# Substitutions in an antibody against a Pseudonocardia endonuclease domain-containing protein

Our starting design is an antibody Fv set against the helices and loops of an endonuclease domain-containing protein from Pseudonocardia. Every structure and binding change here is a computer prediction, not a measurement.

Target: MVSGRVVDALVWADPRAGSPPETRLRLVLVLGGLPRPVPQHPVLDDARRTALWLDLAYPDHRLGIEYDGGGHFATPEAARADAGRHTRLVAAGWRVLRYTALDMHRRPDEIVAEVGQVLDHSRRDAAQRAVEIDSSR

Starting design: VH: EVQLVESGGGLVQPGGSLRLSCAASGFTFSNSHWHWVRQAPGKGLEWVAYITGNLKRTDYADSVKGRFTISADTSKNTAYLQMNSLRAEDTAVYYCARDEIIVEEAIYAGLDYWGQGTLVTVSS VL: DIQMTQSPSSLSASVGDRVTITCRASQDIYDDLAWYQQKPGKAPKLLIYSADTLQSGVPSRFSGSGSGTDFTLTISSLQPEDFATYYCQQLYWASGTFGQGTKVEIK

In silico complex, binder last:
């Protein structure tokens, strides 16, 4: 709570700094010419009767994009929970890319290039599988 | 006032090349992308290509990929479409259009300004 | 690629009629849809974005609705100047695919 207000008060000298970090990350992607990601996307975890929530997602590509505020380093328990969450996402077939506020400030073009590479690779894989399935019939 | 003016259209033989220009005025590109959209005679609209305002990302319709190249010169506030290996099915009116991003919501606001169009005819 | 299918391809209506045009996407595009009006010999004009947000300067008789895969453009009381062709466009990818268009003719 207090640390969240300190982060708000230390909001980066970016004109968009009044928005949640996830919205700023979405803006980086959209201004970079990538598809608009879906905010707050659930990945169902039926075994635990709950959802794993992604900050931003490209569901057709099973790709999550998340703001890394560093909270998962706060305690050993937080780190373990974060690792467990990541494992469940991978087991569900999802890839997740994480970016810090510093990443968004210093290298927005590199974020766009990295996410774009994953999206472009995923499109090529889907197209190649479609050709291979058609050929094997 | 925002204006987009296309030029460079004309008659060309199959296999030929043309370069279209889109001169822009009245806005900055920091929150906008450039698009080319074409319309064959009597037909609907077909998206062709875009380039981001910072010039770092482009994409193309499958029908033109490898033959067309979008670029821009920010010092002239002008986008270009280089069209190579032209085919009869490329005959169309080519529009330049702006996609403004609504920064507050990080959404594409659609193509809010269009040029008048320039006709490209590919015929022997 | 996301395919956009409009219905109907054309319609005839009288001044004052309520007109509806539908657009269907081949996959979920959430609310990332725009509508355009094009008159003969002119460039298209943006009417609506985000499925239901009216572009500045567009008359309030135009409205949009829908989300996911099914979208509707409505003209609540058709005017003579609304005689045009209307297109939907998905905005989910920047490579925004258009519908094939709907021609609105006055009876």
């Amino acid at each position: 709570m207090v640390s969240g207000r300190v982060v708000d008060a230390l909001v980066w000298a970016d004109p968009r700094a009044g928005s949640p970090p996830e919205t700023r990350l979405r803006l980086v992607l959209v201004l970079g010419g990538l598809p608009r990601p879906v905010p707050q996307h659930p990945v169902l975890d039926d075994a635990r009767r709950t959802a794993l929530w992604l900050d931003l997602a490209y569901p057709d590509h099973r790709l999550g994009i998340e703001y890394d505020g560093g909270g998962h380093f706060a305690t050993p328990e937080a780190a373990r929970a974060d690792a467990g969450r990541h494992t469940r996402l991978v087991a569900a077939g999802w890839r997740v890319l994480r970016y810090t506020a510093l990443d968004m400030h210093r290298r927005p073009d590199e974020i766009v290039a990295e996410v774009g590479q994953v999206l472009d690779h995923s499109r090529r894989d889907a197209a190649q599988r479609a050709v291979e399935i058609d050929s094997s019939r | 006032e925002v204006q987009l003016v296309e030029s460079g259209g004309g008659l060309v033989q199959p296999g030929g090349s043309l370069r279209l220009s889109c001169a822009a005025s009245g806005f900055t590109f920091s929150n906008s992308h450039w698009h080319w959209v074409r319309q064959a005679p009597g037909k609907g609209l077909e998206w062709v290509a875009y380039i981001t305002g910072n010039l770092k990302r482009t994409d193309y319709a499958d029908s033109v990929k490898g033959r067309f190249t979008i670029s821009a010169d920010t010092s002239k506030n002008t986008a270009y479409l280089q069209m190579n290996s032209l085919r009869a099915e490329d005959t169309a009116v080519y529009y330049c259009a702006r996609d403004e991003i609504i920064v507050e919501e990080a959404i594409y606001a659609g193509l809010d300004y269009w040029g008048q169009g320039t006709l490209v005819t590919v015929s022997s | 690629d996301i395919q956009m299918t409009q219905s109907p391809s054309s319609l005839s209506a009288s001044v004052g009629d309520r007109v509806t045009i539908t657009c269907r996407a081949s996959q979920d595009i959430y609310d990332d849809l725009a509508w355009y009006q094009q008159k003969p010999g002119k460039a298209p004009k943006l009417l609506i974005y985000s499925a239901d947000t009216l572009q500045s300067g567009v008359p309030s008789r135009f409205s949009g609705s829908g989300s996911g895969t099914d979208f509707t453009l409505t003209i609540s009381s058709l005017q003579p100047e609304d005689f045009a062709t209307y297109y939907c466009q998905q905005l989910y990818w920047a490579s925004g695919t258009f519908g094939q268009g709907t021609k609105v003719e006055i009876k």

Numbering runs sequentially along each chain. Heavy-chain CDR3 covers target Arg26, Leu27, Val30 and Leu31, while heavy-chain CDR2 reaches target Asp109 and Asp120. The light chain meets target Pro35, Arg36 and Arg123. Each candidate is compared with the parent sequence, the best so far.

## Heavy-chain arginine 57 to threonine, light-chain tyrosine 92 to methionine

Heavy-chain Arg57 lies against target Gly33 and Leu34 and salt-bridges Asp120. Light-chain Tyr92 grazes target Pro35, Arg36 and Tyr58.

This candidate scores far below the parent sequence, with no reliable binding geometry. Threonine is short and neutral, so losing the bridge may contribute.

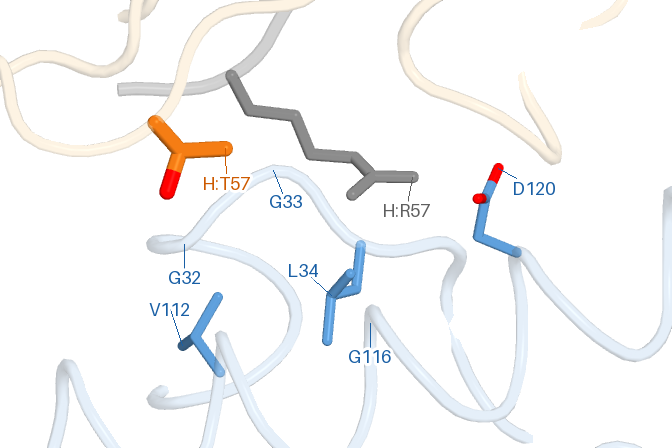
Heavy-chain arginine 57 to threonine near target Leu34 and Asp120, with the old side chain gray, the new orange and target residues blue. Only one of the repeated predictions is pictured each time, with dashes for its possible hydrogen bonds; the text counts only contacts that most of the models share.

## Heavy-chain lysine 56 to histidine, light-chain tryptophan 93 to leucine

Heavy-chain Lys56 pairs with target Asp109, and light-chain Trp93 rests on target Pro35 and Arg123.

We expect a weaker binder. Its placement is uncertain, but a charge and a broad ring are both gone, and either could matter.

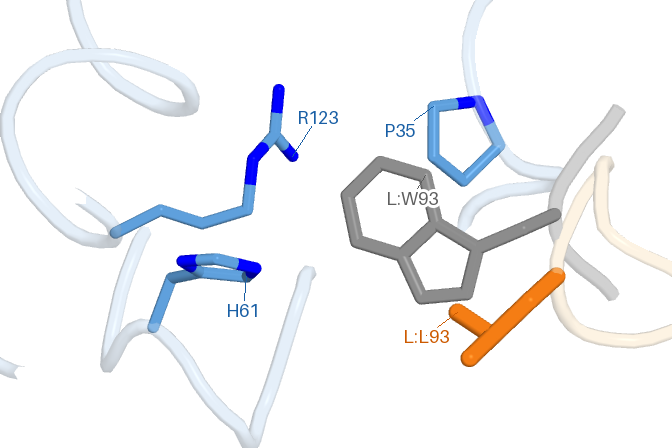
Light-chain tryptophan 93 to leucine, with target Pro35, His61 and Arg123.

## Heavy-chain arginine 57 to tyrosine, light-chain aspartate 31 to threonine

Both old residues make salt bridges: heavy-chain Arg57 to target Asp120, light-chain Asp31 to target Arg36.

The result scores below the parent sequence and cannot be positioned with confidence. Neither replacement is charged, which may explain the drop.

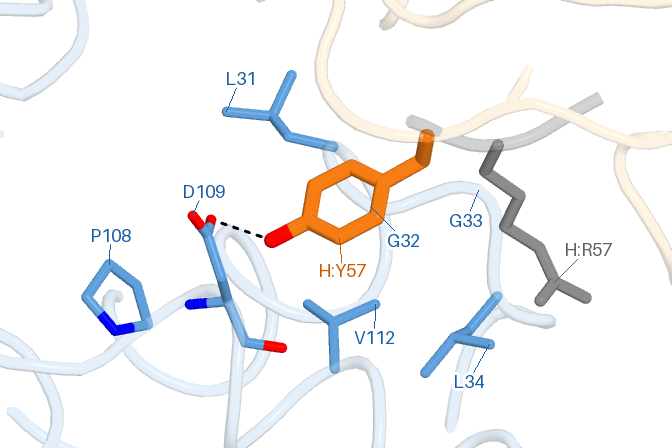
Heavy-chain arginine 57 to tyrosine, with target Leu34, Asp109 and Val112.

## Heavy-chain tyrosine 50 to glutamate, light-chain tyrosine 92 to asparagine

Heavy-chain Tyr50 hydrogen-bonds to the backbone of target Gly33, while light-chain Tyr92 brushes the target loop around Pro35.

A much weaker binder is expected, again without a dependable model. Perhaps small polar groups cover this loop less well than rings.

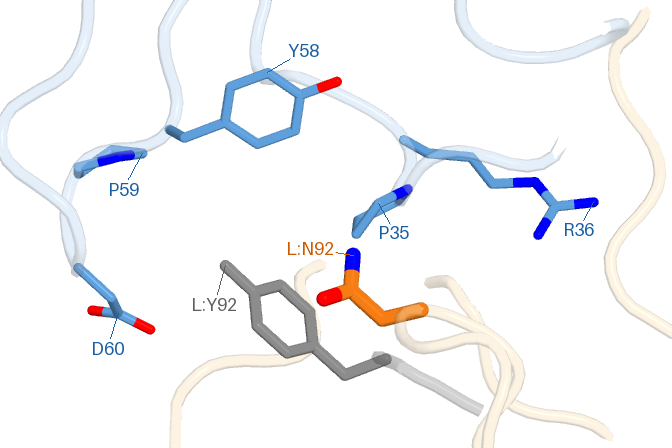
Light-chain tyrosine 92 to asparagine, with target Pro35, Arg36 and Tyr58.

## Heavy-chain tyrosine 50 to histidine and valine 103 to alanine

Heavy-chain Tyr50 bonds to target Gly33, and heavy-chain Val103 touches target Leu27.

The candidate scores about level with the parent sequence, which we keep. Histidine only skims Gly33, and alanine still meets Leu27, suggesting that the hydrogen bond is dispensable.

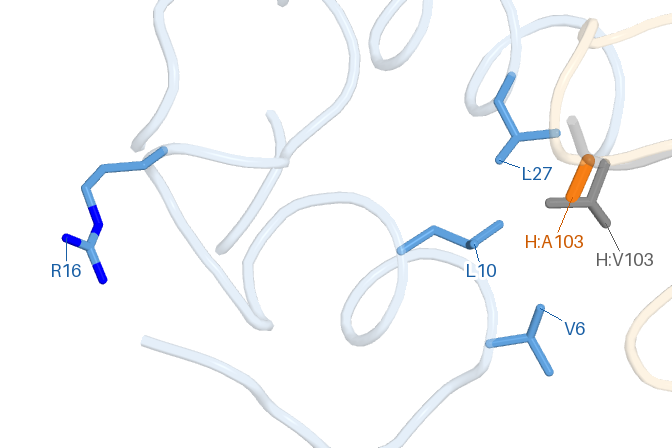
Heavy-chain valine 103 to alanine, with target Leu10 and Leu27.

## Heavy-chain alanine 106 to valine, light-chain serine 95 to aspartate

Heavy-chain Ala106 sits on target Arg26 and Leu27. Light-chain Ser95, in CDR3, has no lasting contact.

This pair scores far above the parent sequence, and both substitutions carry forward. Valine additionally reaches target Val30, and aspartate salt-bridges target Arg123. Fuller hydrophobic packing and charge pairing could both help.

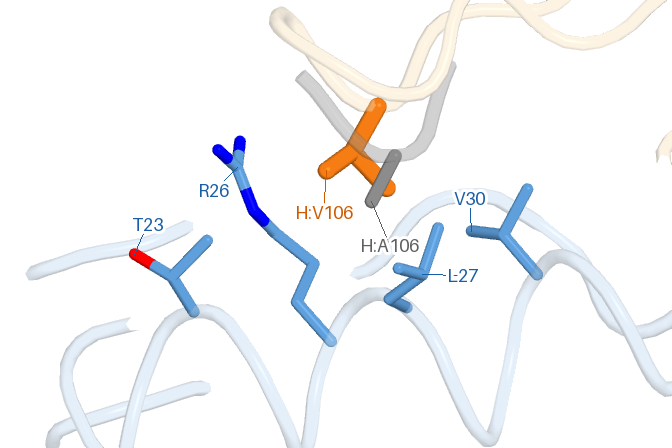
Heavy-chain alanine 106 to valine, with target Arg26, Leu27 and Val30.

## Heavy-chain glutamate 105 to lysine and isoleucine 107 to tyrosine

In the current parent sequence, heavy-chain Glu105 and Ile107 lightly touch target Arg26 and Arg36, respectively.

The prediction is a weaker binder. Tyrosine settles against Arg36, but lysine brings positive charge near Arg26, and heavy-chain His33 loses its backbone bond to target Val30. Those costs may outweigh the packing.

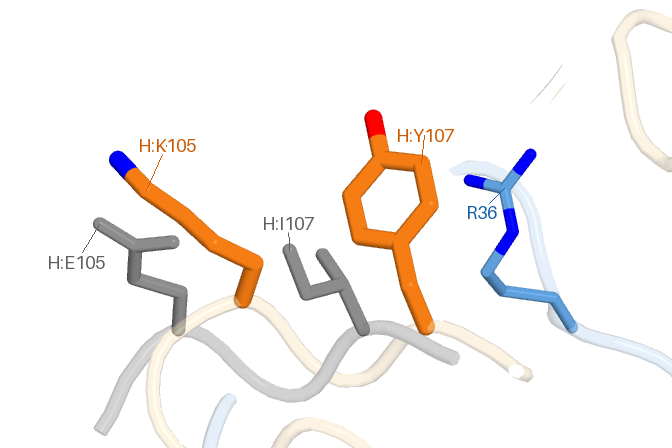
Heavy-chain isoleucine 107 to tyrosine and glutamate 105 to lysine, with target Arg36.

## Light-chain aspartate 31 to tryptophan and tyrosine 92 to aspartate

Light-chain Asp31 now only grazes target Arg36, while light-chain Tyr92 leans on target Pro35.

This candidate falls far below the parent sequence, and its position is unresolved. Tryptophan may crowd Arg36, and aspartate is probably a poor partner for proline.

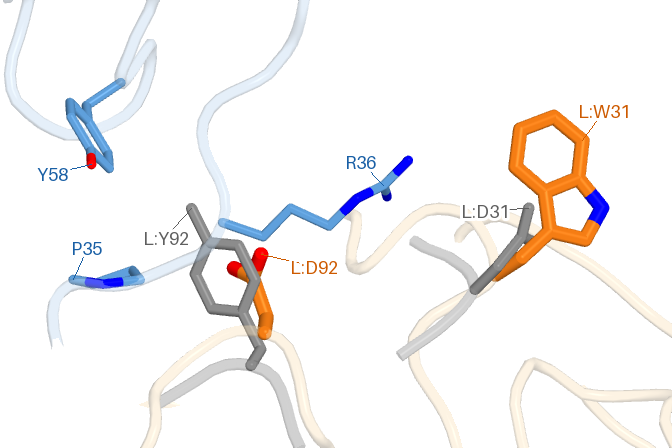
Light-chain tyrosine 92 to aspartate and aspartate 31 to tryptophan, with target Pro35 and Arg36.

## Heavy-chain valine 106 to glycine, light-chain aspartate 95 to serine

Heavy-chain Val106 covers target Arg26, Leu27 and Val30, and light-chain Asp95 pairs with target Arg123.

We expect a much weaker binder. Both contacts fade to glancing ones, and light-chain Trp93 leaves target His61. Small gains elsewhere apparently cannot compensate, though we still cannot separate the two positions.

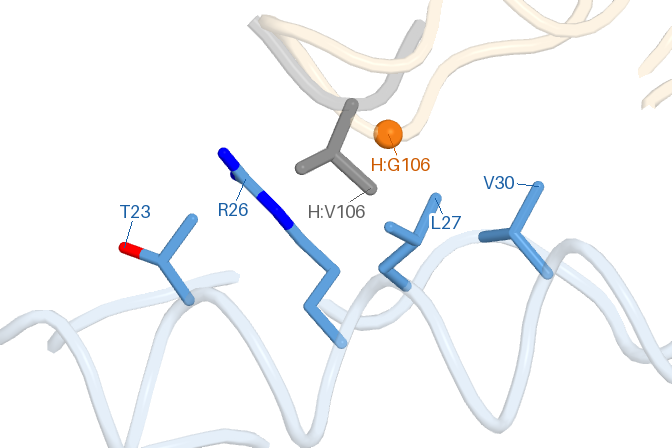
Heavy-chain valine 106 to glycine, with target Arg26, Leu27 and Val30.

## Heavy-chain valine 103 to leucine, light-chain tyrosine 92 to histidine

Heavy-chain Val103 contacts target Pro15 and Leu27, and light-chain Tyr92 contacts target Pro35.

The candidate scores below the parent sequence. Histidine keeps Pro35, and heavy-chain Lys56 regains its bridge to target Asp109, but leucine shifts to target Leu31. It may be too long for valine's niche.

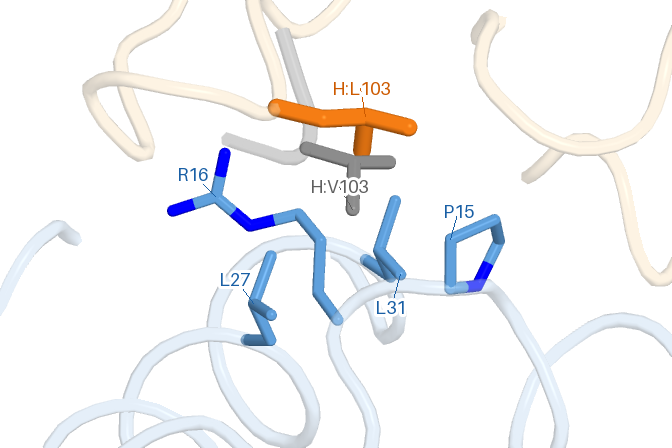
Heavy-chain valine 103 to leucine, with target Pro15, Leu27 and Leu31.

## Heavy-chain lysine 56 to tyrosine, light-chain glutamine 55 to glutamate

Heavy-chain Lys56 rests against target Asp109. Light-chain Gln55, in CDR2, makes no persistent contact.

A stronger binder is expected, and we keep both substitutions. Tyrosine spreads across target Pro108, Asp109 and Val112, while glutamate stays uninvolved. Heavy-chain Asn54 switches its hydrogen bond from Asp109 to the target Leu31 backbone, and heavy-chain Arg57 reaches Val112. Broader packing is a plausible, unisolated cause.

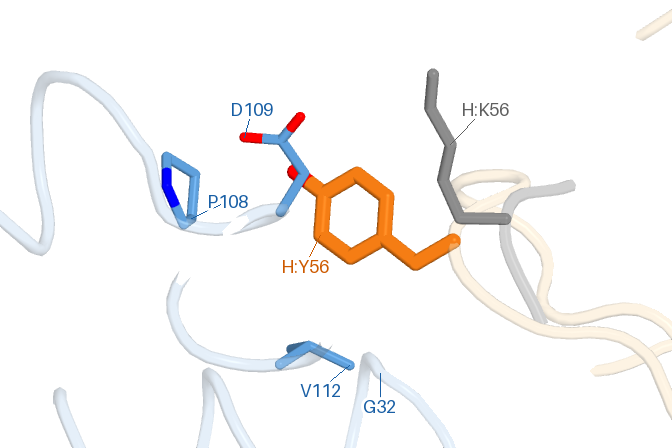
Heavy-chain lysine 56 to tyrosine, with target Pro108, Asp109 and Val112.

## Heavy-chain tyrosine 50 to threonine and asparagine 54 to leucine, light-chain aspartate 28 to serine and tyrosine 92 to methionine

Heavy-chain Tyr50 skims target Gly33, and heavy-chain Asn54 bonds to target Leu31. Light-chain Asp28 sits near the similarly charged target Asp60, and light-chain Tyr92 covers target Pro35.

Together these score far below the parent sequence. Threonine and serine make no lasting contact, leucine meets target Trp12, methionine only brushes target Leu34 and Pro35, and heavy-chain Tyr56 loses target Pro108. These losses probably outweigh any relief from repulsion.

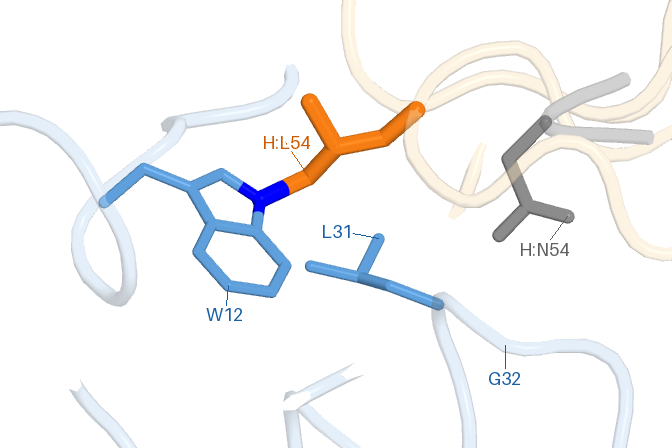
Heavy-chain asparagine 54 to leucine, with target Trp12, Leu31 and Gly32.

## Light-chain aspartate 31 to glutamate and aspartate 95 to tryptophan

Here light-chain Asp31 bridges to target Arg36, and light-chain Asp95 to target Arg123.

This is expected to be a weaker binder. Glutamate disengages and tryptophan lies against Arg123. Both salt bridges disappear, a likely cost even though heavy-chain Tyr50 recovers its bond to target Gly33.

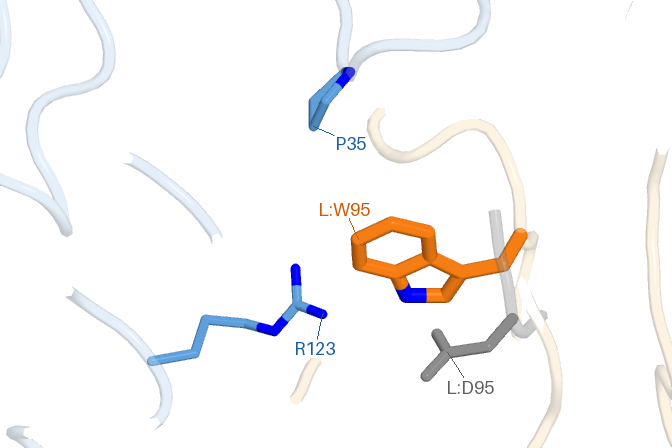
Light-chain aspartate 95 to tryptophan, with target Pro35 and Arg123.

## Heavy-chain threonine 58 to lysine and aspartate 99 to leucine, light-chain aspartate 28 to glutamate and aspartate 31 to asparagine

Heavy-chain Thr58 and Asp99 have no stable target contact. Light-chain Asp28 lies near target Asp60, and light-chain Asp31 pairs with target Arg36.

The candidate scores above the parent sequence, so all four carry forward. Asparagine hydrogen-bonds to Arg36, glutamate just grazes Asp60, and the heavy-chain replacements remain out of contact. Repulsion may ease, but the contacts do not clearly explain the gain.

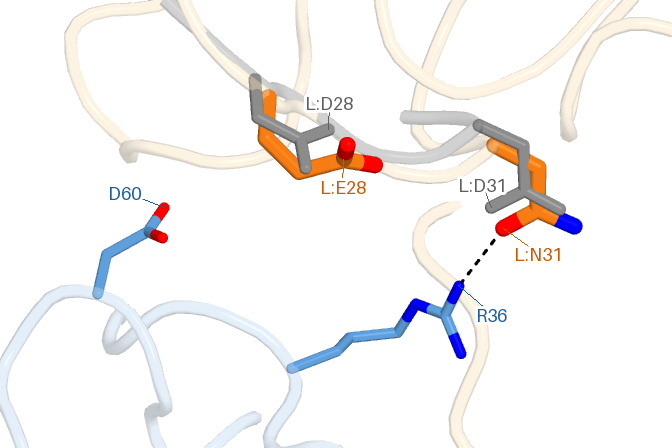
Light-chain aspartate 31 to asparagine and aspartate 28 to glutamate, with target Arg36 and Asp60.

## What this target wants

That last candidate is the best overall, scoring far above the start with a confidently predicted interface.

Final design: VH: EVQLVESGGGLVQPGGSLRLSCAASGFTFSNSHWHWVRQAPGKGLEWVAYITGNLYRKDYADSVKGRFTISADTSKNTAYLQMNSLRAEDTAVYYCARLEIIVEEVIYAGLDYWGQGTLVTVSS VL: DIQMTQSPSSLSASVGDRVTITCRASQEIYNDLAWYQQKPGKAPKLLIYSADTLESGVPSRFSGSGSGTDFTLTISSLQPEDFATYYCQQLYWADGTFGQGTKVEIK

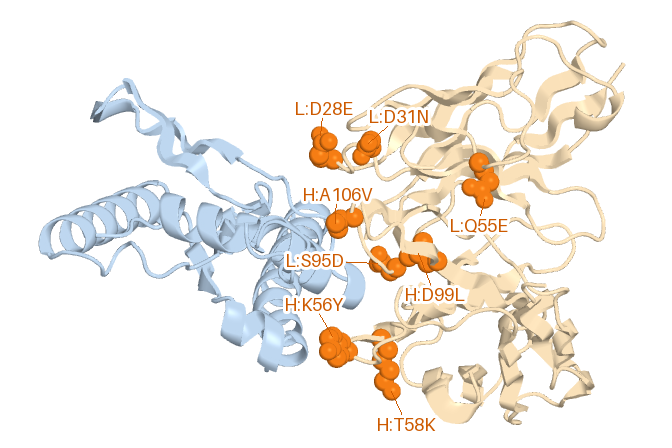
The final complex, target pale blue and binder pale orange, with side chains that differ from the start as orange spheres.

Because substitutions came in groups, individual preferences remain inferences. The predictions favor compact hydrophobic residues at heavy-chain 103 and 106 against target Leu27 and its neighbors, with heavy-chain His33 and Tyr108 bonding to the target backbone. They favor heavy-chain Tyr56 over target Pro108 and Val112, and light-chain Tyr92 and Trp93 around target Pro35.

They also favor complementary charges: heavy-chain Arg57 for target Asp120, and light-chain Asp32 and Asp95 for target Arg36 and Arg123. At light-chain 31, aspartate or asparagine can engage Arg36.

On this evidence, avoid replacing heavy-chain Arg57 or the light-chain CDR3 aromatics, stripping heavy-chain 106 to glycine, or placing positive charge beside target Arg26.